# Fitting a minibinder to the strands of Tctex-type 1

A lone tryptophan, just past the end of a strand, marked this site on dynein light chain Tctex-type 1, a surface made mostly of strands and a flanking helix. The binder was a 69-residue miniprotein. All structures and binding effects here were model predictions, and experiments might show otherwise.

Target sequence: MEDYQGAEETAFVVDEVSNIVKEAIESAIGGNAYQHSKVNQWTTNVVEQTLSQLTKLGKPFKYIVTCVIMQKNGAGLHTASSCFWDSSTDGSCTVRWENKTMYCIVSAFGLSI

Starting binder: GKTVTVTITAGVDDDGDISFFSANLNVDDDDDKEEFKKAFNYKFKKVKKGRKNKRIVEATQTVTAKKSQ

Predicted starting complex, target first:
């Protein structure tokens, strides 16, 4: 009972959120090389699709989705994050996606309601 | 190197509703600031305004790319 009781239905499940994010990134920018003129449209599409799919989970969270796309220019990418919130009730998921020409970093934050 | 810092601050009431929201994009390279503004976006489903806040939630993500010298 313990491994299926309610917790999965109401919890922030990182793998579930991560898959939604990965699919949104691939749908919006998969197969493309970086284009400066498209990046605003791409980030918009990613956050809108991600939020829509997260909302369909029907879980008791309010979601905030952020997306940044960075062109690769031979430099490495370093990321760091910090949160000041209640880790027992809120969740987060950060997906680092890349292809040959760009990085796409998406964070999804679930604020428990 | 080029650093993009995203700071998200939200006020959350007793019901878990977002009572206010702020997202701040800080770019340390002025030459690229407008380009990074286009490269960053966010979205959330806004709910009712202006309840008394029970907690403030802050999340910061920093992304740094350094050019080869």
């Amino acid at each position: 009972m313990e491994d299926y009781q309610g917790a999965e239905e109401t919890a922030f499940v990182v793998d579930e959120v991560s898959n939604i994010v990965k699919e949104a990134i691939e749908s919006a920018i998969g197969g493309n090389a970086y284009q400066h003129s498209k990046v605003n449209q791409w980030t918009t599409n990613v956050v809108e699709q991600t939020l829509s799919q997260l909302t369909k989970l029907g879980k008791p969270f309010k979601y905030i989705v952020t997306c940044v796309i960075m062109q690769k220019n031979g430099a490495g990418l370093h990321t760091a994050s910090s949160c000041f919130w209640d880790s027992s009730t809120d969740g987060s998921c950060t997906v680092r996606w890349e292809n040959k020409t760009m990085y796409c970093i998406v964070s999804a934050f679930g604020l428990s309601i | 190197g080029k650093t993009v810092t995203v700071t998200i601050t939200a006020g959350v009431d007793d019901d878990g509703d977002i009572s206010f929201f702020s997202a701040n994009l800080n770019v340390d390279d002025d030459d690229d600031k407008e380009e990074f503004k286009k490269a960053f976006n966010y979205k959330f489903k806004k709910v009712k305004k202006g309840r008394k806040n029970k907690r403030i939630v802050e999340a910061t993500q920093t992304v740094t790319a350094k050019k080869s010298q």

Each mutant was made from the best design so far, the incumbent, and compared with it. Residues belong to the binder unless marked as the target's.

## The third and fourth strands and their flanks

The first mutant, Ala39Val/Lys67Thr, changed the helix and tail of a starting design with no reliable pose, and so no assignable contacts. My read of the prediction: probably no real difference in affinity. The mutant could not be placed either, and the start remained the incumbent.

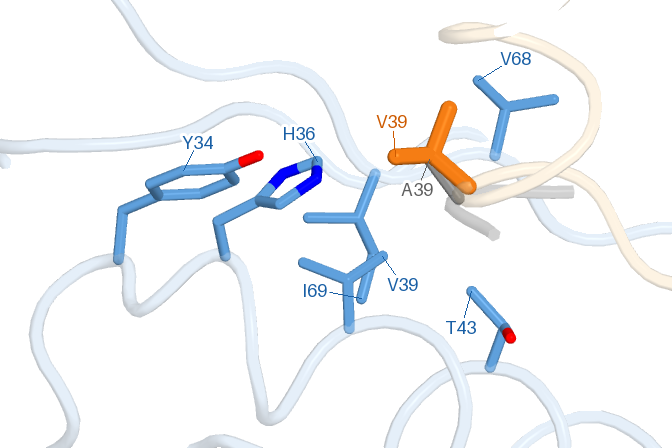
Ala39Val is shown with the old side chain gray, the new one orange, and target residues including His36, Val39 and Ile69 blue. Only one of the repeated predictions is pictured each time, with dashes for its possible hydrogen bonds; the text counts only contacts that most of the models share.

Consider Lys38Asp/Asn41Arg/Lys66Glu, in the helix, third strand and fourth strand respectively, again without known partners. Predicted affinity was neither raised nor lowered. Rearranging these charges produced no dependable pose, and they were dropped.

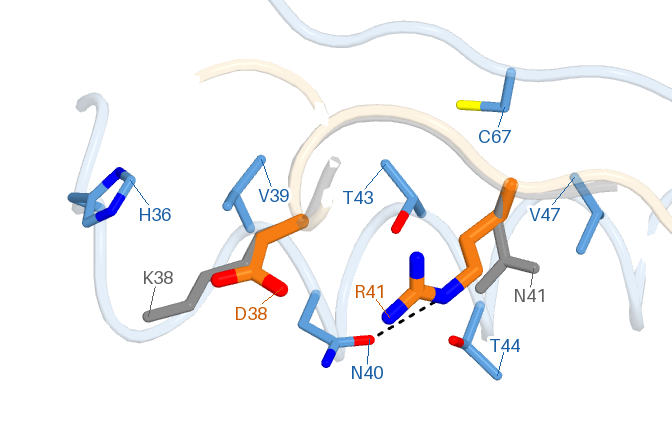
Asn41Arg and Lys38Asp are shown with target His36, Asn40 and Thr43.

Asn41Lys/Ala59Ile changed the third and fourth strands of the same unplaced binder. For predicted binding, the pair was beneficial, and it became the incumbent. Lys41 hydrogen-bonded to target Asn40, lay against target Thr43 and paired backbones with target Cys67. Ile59 nestled against target Cys83, Trp85 and Phe109. A larger hydrophobe plausibly suited that patch, though neither substitution was tested alone.

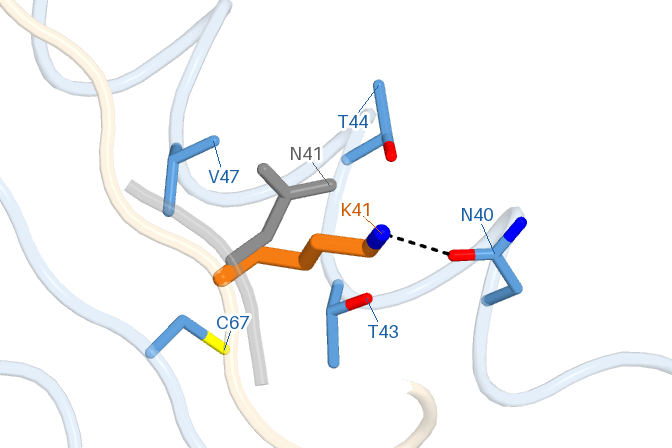
Asn41Lys is shown with target Asn40, Thr43 and Cys67.

Val63Ile/Ser68Asp replaced a fourth-strand valine touching target Leu77 and a tail serine touching target Asn73. Predicted binding stayed put, as did the incumbent. Ile63 met target Val68 instead, perhaps an even hydrophobic trade, while Asp68 found no lasting partner.

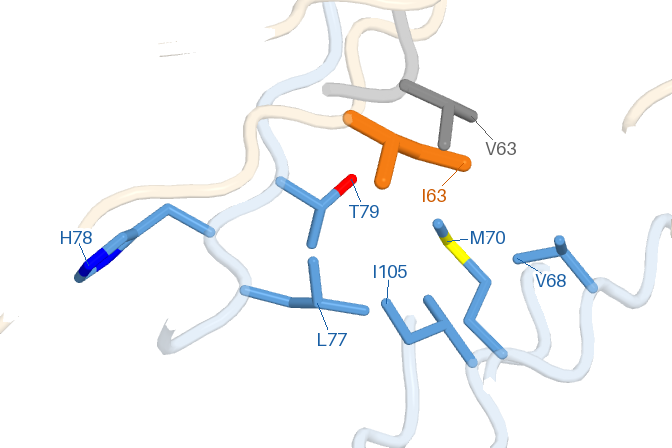
Val63Ile is shown with target Val68, Leu77 and Ile105.

Tyr42Arg/Phe44Ser removed two aromatics: third-strand Tyr42 grazed target Val65 and Thr66, and loop residue Phe44 grazed target Leu51, Tyr63 and Ile64. I read the prediction as a probable loss in affinity. The pose became uncertain. Such light contacts hardly explained that, though the rings may have supported the binder's own fold.

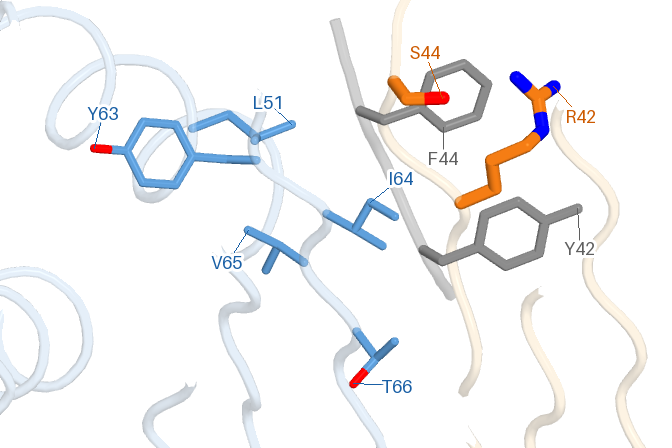
Tyr42Arg and Phe44Ser are shown with target Leu51, Ile64 and Thr66.

## The target's sheet and its rim

Take Phe40Glu/Arg55Asn. Third-strand Phe40 rested on target Thr66 and Val68, while fourth-strand Arg55 formed a salt bridge with target Asp90 and a hydrogen bond to the backbone of target Ser112. Predicted affinity was lowered sharply, and no reliable pose remained. Putting a carboxylate on a largely nonpolar patch and removing an ion pair could both have contributed.

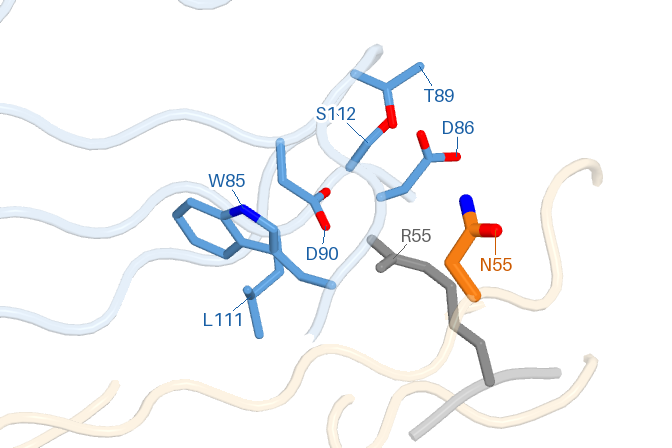
Arg55Asn is overlaid on the earlier pose with target Asp90 and Ser112.

Ala10Glu/Arg55Val replaced that same arginine and a first-strand alanine that brushed target Leu111. For modelled binding, this was detrimental, and the binder again could not be placed. Both losses were consistent with a need for Arg55, although neither isolated it.

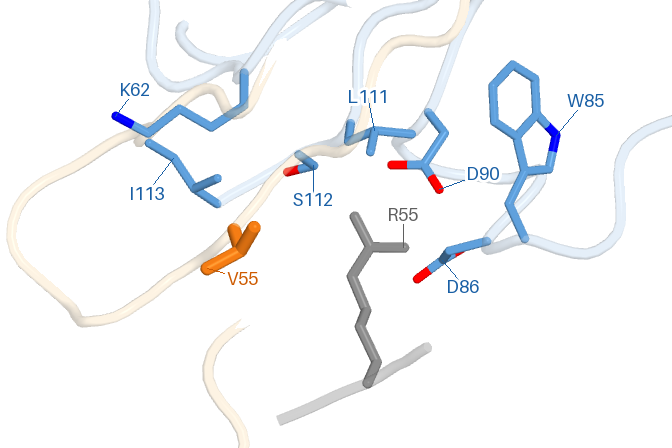
Arg55Val is overlaid on the earlier pose with target Trp85, Asp90 and Ser112.

Ile8Val/Ile59Thr altered a first-strand contact with target Ile64 and the contact with target Cys83, Trp85 and Phe109. Predicted binding went down steeply, leaving no trustworthy pose. Both side chains shrank and threonine added a hydroxyl, probably a poor match for these greasy surfaces.

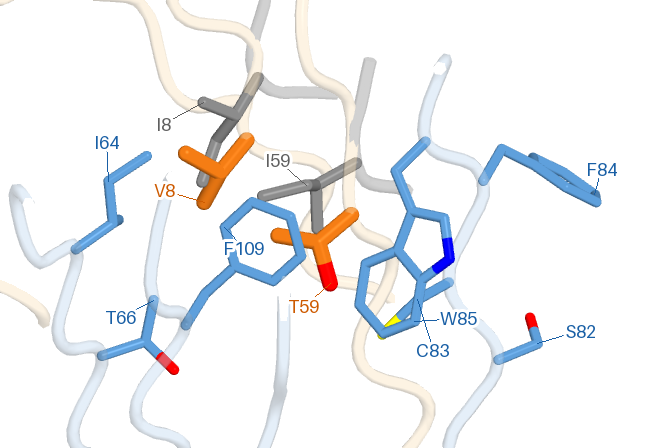
Ile59Thr and Ile8Val are shown with target Ile64, Cys83, Trp85 and Phe109.

## Along the paired strands

Lys45Ile/Thr60Ile/Lys66Glu changed a loop lysine close to the like charge of target Lys62, a threonine backbone-paired with target Ser82, and a lysine touching target Ala75. My read of the model was a probable gain in affinity, and all three were carried forward. Ile45 met target Leu51, Ile60 kept the pairing, and Glu66 paired backbones with target Gly76 while touching and hydrogen-bonding to target His78. Ile59 lost contact with target Trp85. Less repulsion and longer strand pairing were both plausible causes.

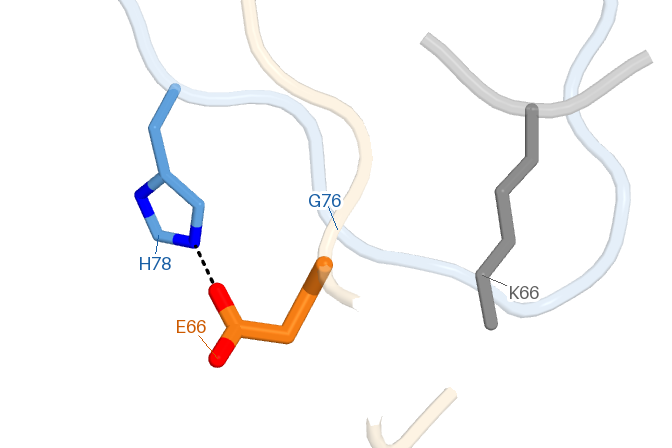
Lys66Glu is shown with target Gly76 and His78, the old binder overlaid on the new pose.

Consider Ile59Val/Gln61Ser/Thr64Ile, all in the fourth strand. Ile59 touched target Cys83 and Phe109, Gln61 hydrogen-bonded to target Thr66 and Ser107, and Thr64 paired backbones with target His78. Computed affinity was greatly lowered, with no dependable pose. Serine was probably too short to replace glutamine's hydrogen bonds, but the other substitutions may have shared the cost.

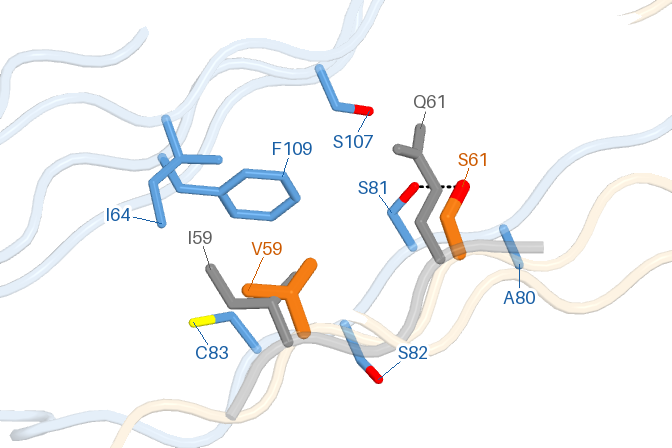
Ile59Val and Gln61Ser are shown with target Cys83, Ser107 and Phe109.

Glu58Lys/Val63Phe replaced a glutamate that lay against and paired backbones with target Phe84, and a valine touching target Val68 and Leu77. For predicted binding, this was beneficial, giving a new incumbent. Lys58 kept the glutamate's contacts, while Phe63 spread across target Val68, Thr79 and Ile105. Ile60 gained packing against target Phe84, and Gln61 against target Thr66 and Phe109, though Phe36 and Glu66 lost theirs against target Met70 and His78, respectively. The ring may have covered the sheet better, but the charge reversal could also have mattered.

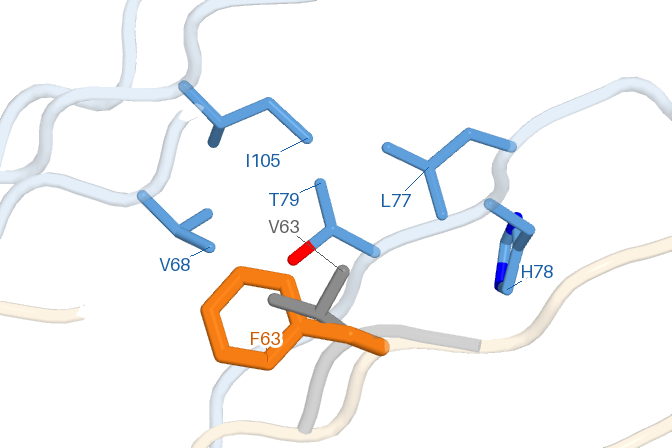
Val63Phe is shown with target Val68, Thr79 and Ile105.

In Ala10Phe/Gly16Glu/Lys41Val, the old alanine skimmed target Ile64 and Leu111, and the loop glycine skimmed target Lys62 and Ile113. Lys41 lay along target Thr43 and Val47, paired with target Cys67. Predicted binding went down. Phe10 reached target Ile64, Glu16 only brushed target Lys62, and Val41 touched target Asn40 and Thr43 but lost the backbone pairing. Val12, Asp13 and Asp14 gained contacts, while Ile18 and Phe21 lost packing and Asp17 lost its salt bridge to target Lys62. The broken interactions apparently outweighed the new ones.

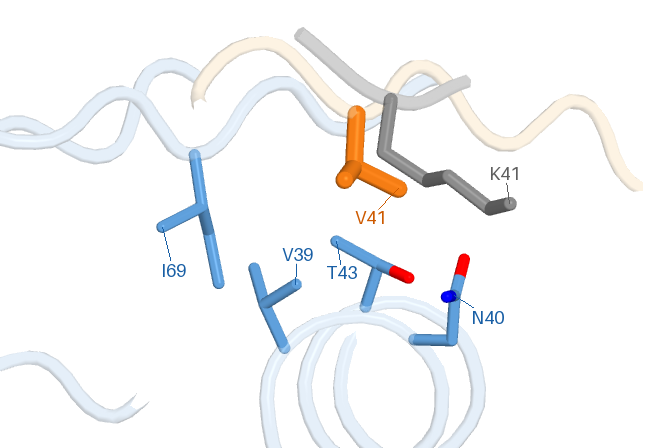
Lys41Val is shown with target Asn40 and Thr43, the old binder overlaid on the new pose.

Lys58Asp/Phe63Ile revisited the lysine on target Phe84 and the ring on target Val68, Thr79 and Ile105. My read of the prediction: probably a loss in affinity. Asp58 preserved the lysine's contacts, but Ile63 reached only target Val68 and Leu77, and Gln61 lost its packing. This suggested that the ring mattered, although the charge at 58 had again changed alongside it.

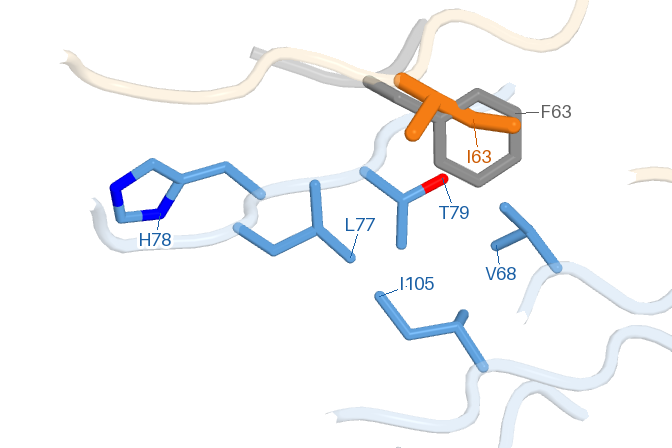
Phe63Ile is shown with target Val68, Leu77, Thr79 and Ile105.

Take Lys43Ile/Lys58Phe. Third-strand Lys43 stretched along target helix residues Val47, Glu48 and Leu51 and paired backbones with target Val65, while Lys58 sat on target Phe84. Expected affinity was lowered severely, and the pose became unreliable. Lysine offers a long nonpolar stem and a positive tip, which may have suited this partly acidic helix better than branched isoleucine. The effect of Phe58 could not be separated.

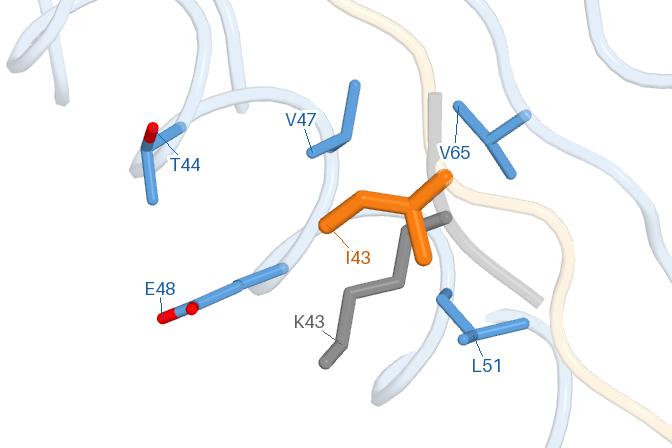
Lys43Ile is overlaid on the earlier pose with target Val47, Glu48 and Leu51.

Ala39Leu/Lys41Leu/Ile59Val changed an alanine backbone-bonded to target Ile69, the lysine on target Thr43 and Val47, and the isoleucine on target Cys83 and Phe109. For computed binding, the set was detrimental. Leu39 touched target Val39 but lost the backbone bond, one possible cause. Leu41 met target Thr43 and Thr44 with its pairing intact, Val59 kept its partners with less bulk, and Glu66 regained packing against target His78.

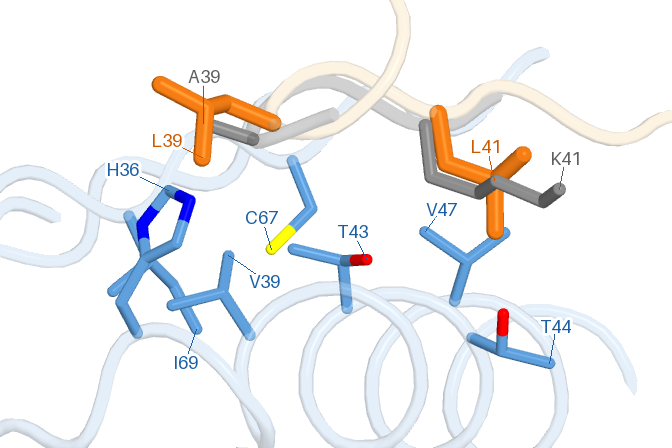
Lys41Leu and Ala39Leu are shown with target Val39, Thr43, Thr44 and Ile69.

Ile59Ala/Lys66 was the starting design's combination, and the mutant Ile59Ala/Glu66Lys restored it, replacing that same isoleucine and the glutamate paired with target Gly76. Modelled binding went down. Lys66 kept the backbone bond, whereas Ala59 retained target Phe109 but lost target Cys83, suggesting an underfilled patch. The charge reversal may also have contributed.

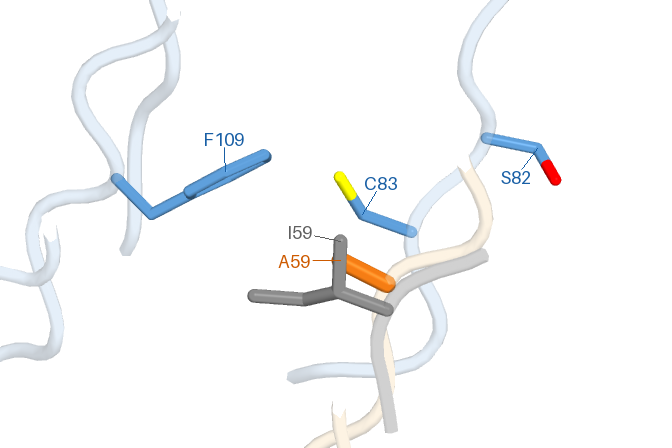
Ile59Ala is shown with target Ser82, Cys83 and Phe109.

Phe21Ser/Lys41Glu/Thr64Asn replaced a second-strand ring on target Ile64, the lysine on target Thr43 and Val47, and the threonine paired with target His78. I read the prediction as a probable large loss in affinity. Both backbone pairings survived, but Ser21 had no stable partner and Glu41 no longer reached target Val47. Strand pairing apparently could not make up for lost side-chain packing.

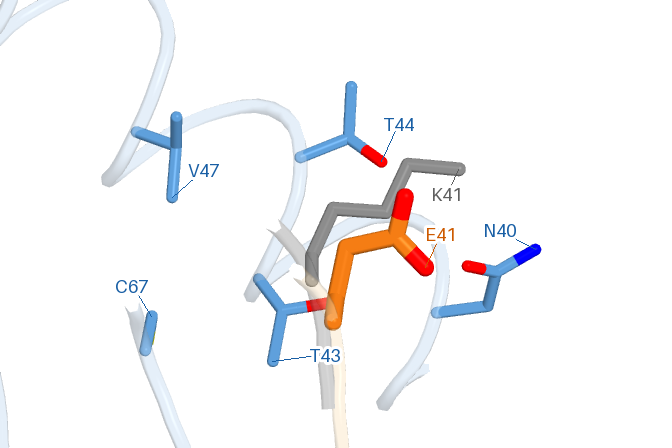
Lys41Glu is shown with target Thr43, Val47 and Cys67.

## Around target Lys62

Consider Val12Leu/Ala65Val. First-strand Val12 touched target Leu111, and fourth-strand Ala65 grazed target Ala75, Gly76 and Leu77. Predicted affinity was raised, and this became the incumbent. Leu12 spanned target Lys62 and Leu111, and Val65 reached target Met70, though Phe40 lost target Val68. Modestly larger hydrophobes may have filled space at either end of the interface.

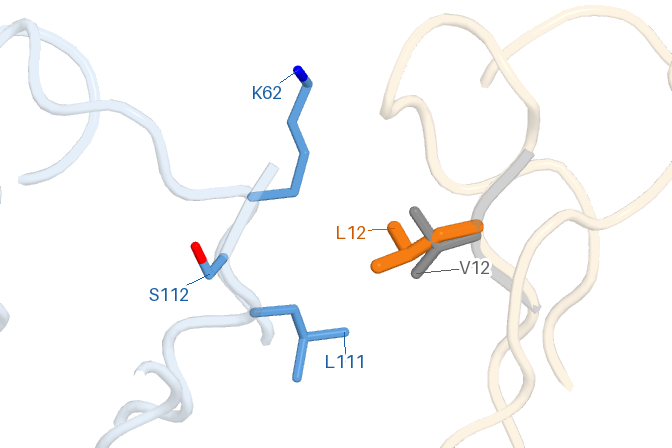
Val12Leu is shown with target Lys62, Leu111 and Ser112.

Lys46Asn/Lys48Gly replaced two loop lysines with no persistent target contacts. Predicted binding went up, and both substitutions were kept. Asn46 settled against target Lys62, which also hydrogen-bonded to the Gly48 backbone. Lys41 added contact with target Thr44, and Lys43 formed a salt bridge with target Glu48. A less positive, more flexible loop could probably approach the target's lysine more easily.

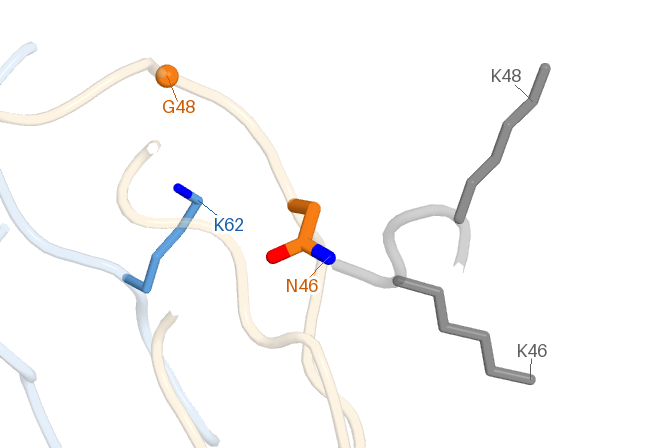
Lys48Gly and Lys46Asn are shown with target Lys62, the old binder overlaid on the new pose.

## The whole interface

That mutant was the best overall, with a confidently modelled interface and far better predicted binding than the start.

Final binder: GKTVTVTITAGLDDDGDISFFSANLNVDDDDDKEEFKKAFKYKFINVGKGRKNKRIVKIIQTFTVEKSQ

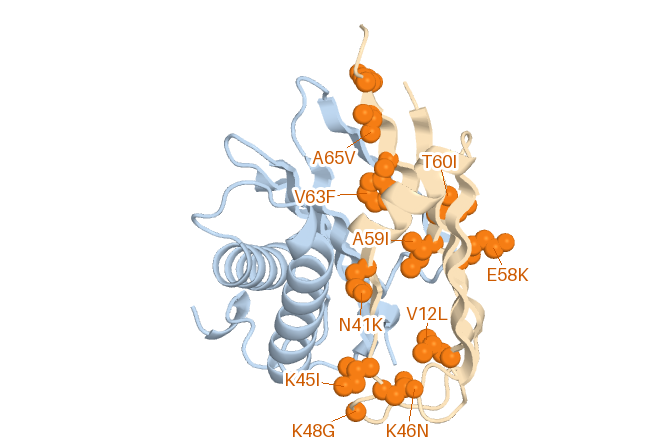
The final complex is shown with the target pale blue, the binder pale orange, and side chains that differ from the start as orange spheres.

The predictions favored a binder that paired backbones with two target strands: positions 39, 41 and 43 with target Ile69, Cys67 and Val65, and alternate positions from 58 to 66 with the target stretch from Phe84 to Gly76. Over the sheet they favored well-sized hydrophobes: Ile59 on target Cys83 and Phe109, Phe63 on target Val68 and Ile105, Val65 on target Met70, Leu12 on target Leu111, Phe40 on target Thr66, and Ile8, Phe21 and Phe44 around target Ile64.

Long polar side chains supplied the rest, with Lys41 and Lys43 along the target helix, Arg55 at target Asp90, and Gln61 between target Thr66 and Ser107. Near target Lys62, the models preferred neutral or acidic loop residues to lysines. They disfavored mutants that shrank the hydrophobic contacts or made them polar, shortened the long polar residues, or added bulk at the expense of backbone pairing. Because substitutions always came in groups, each single-position preference remained an inference.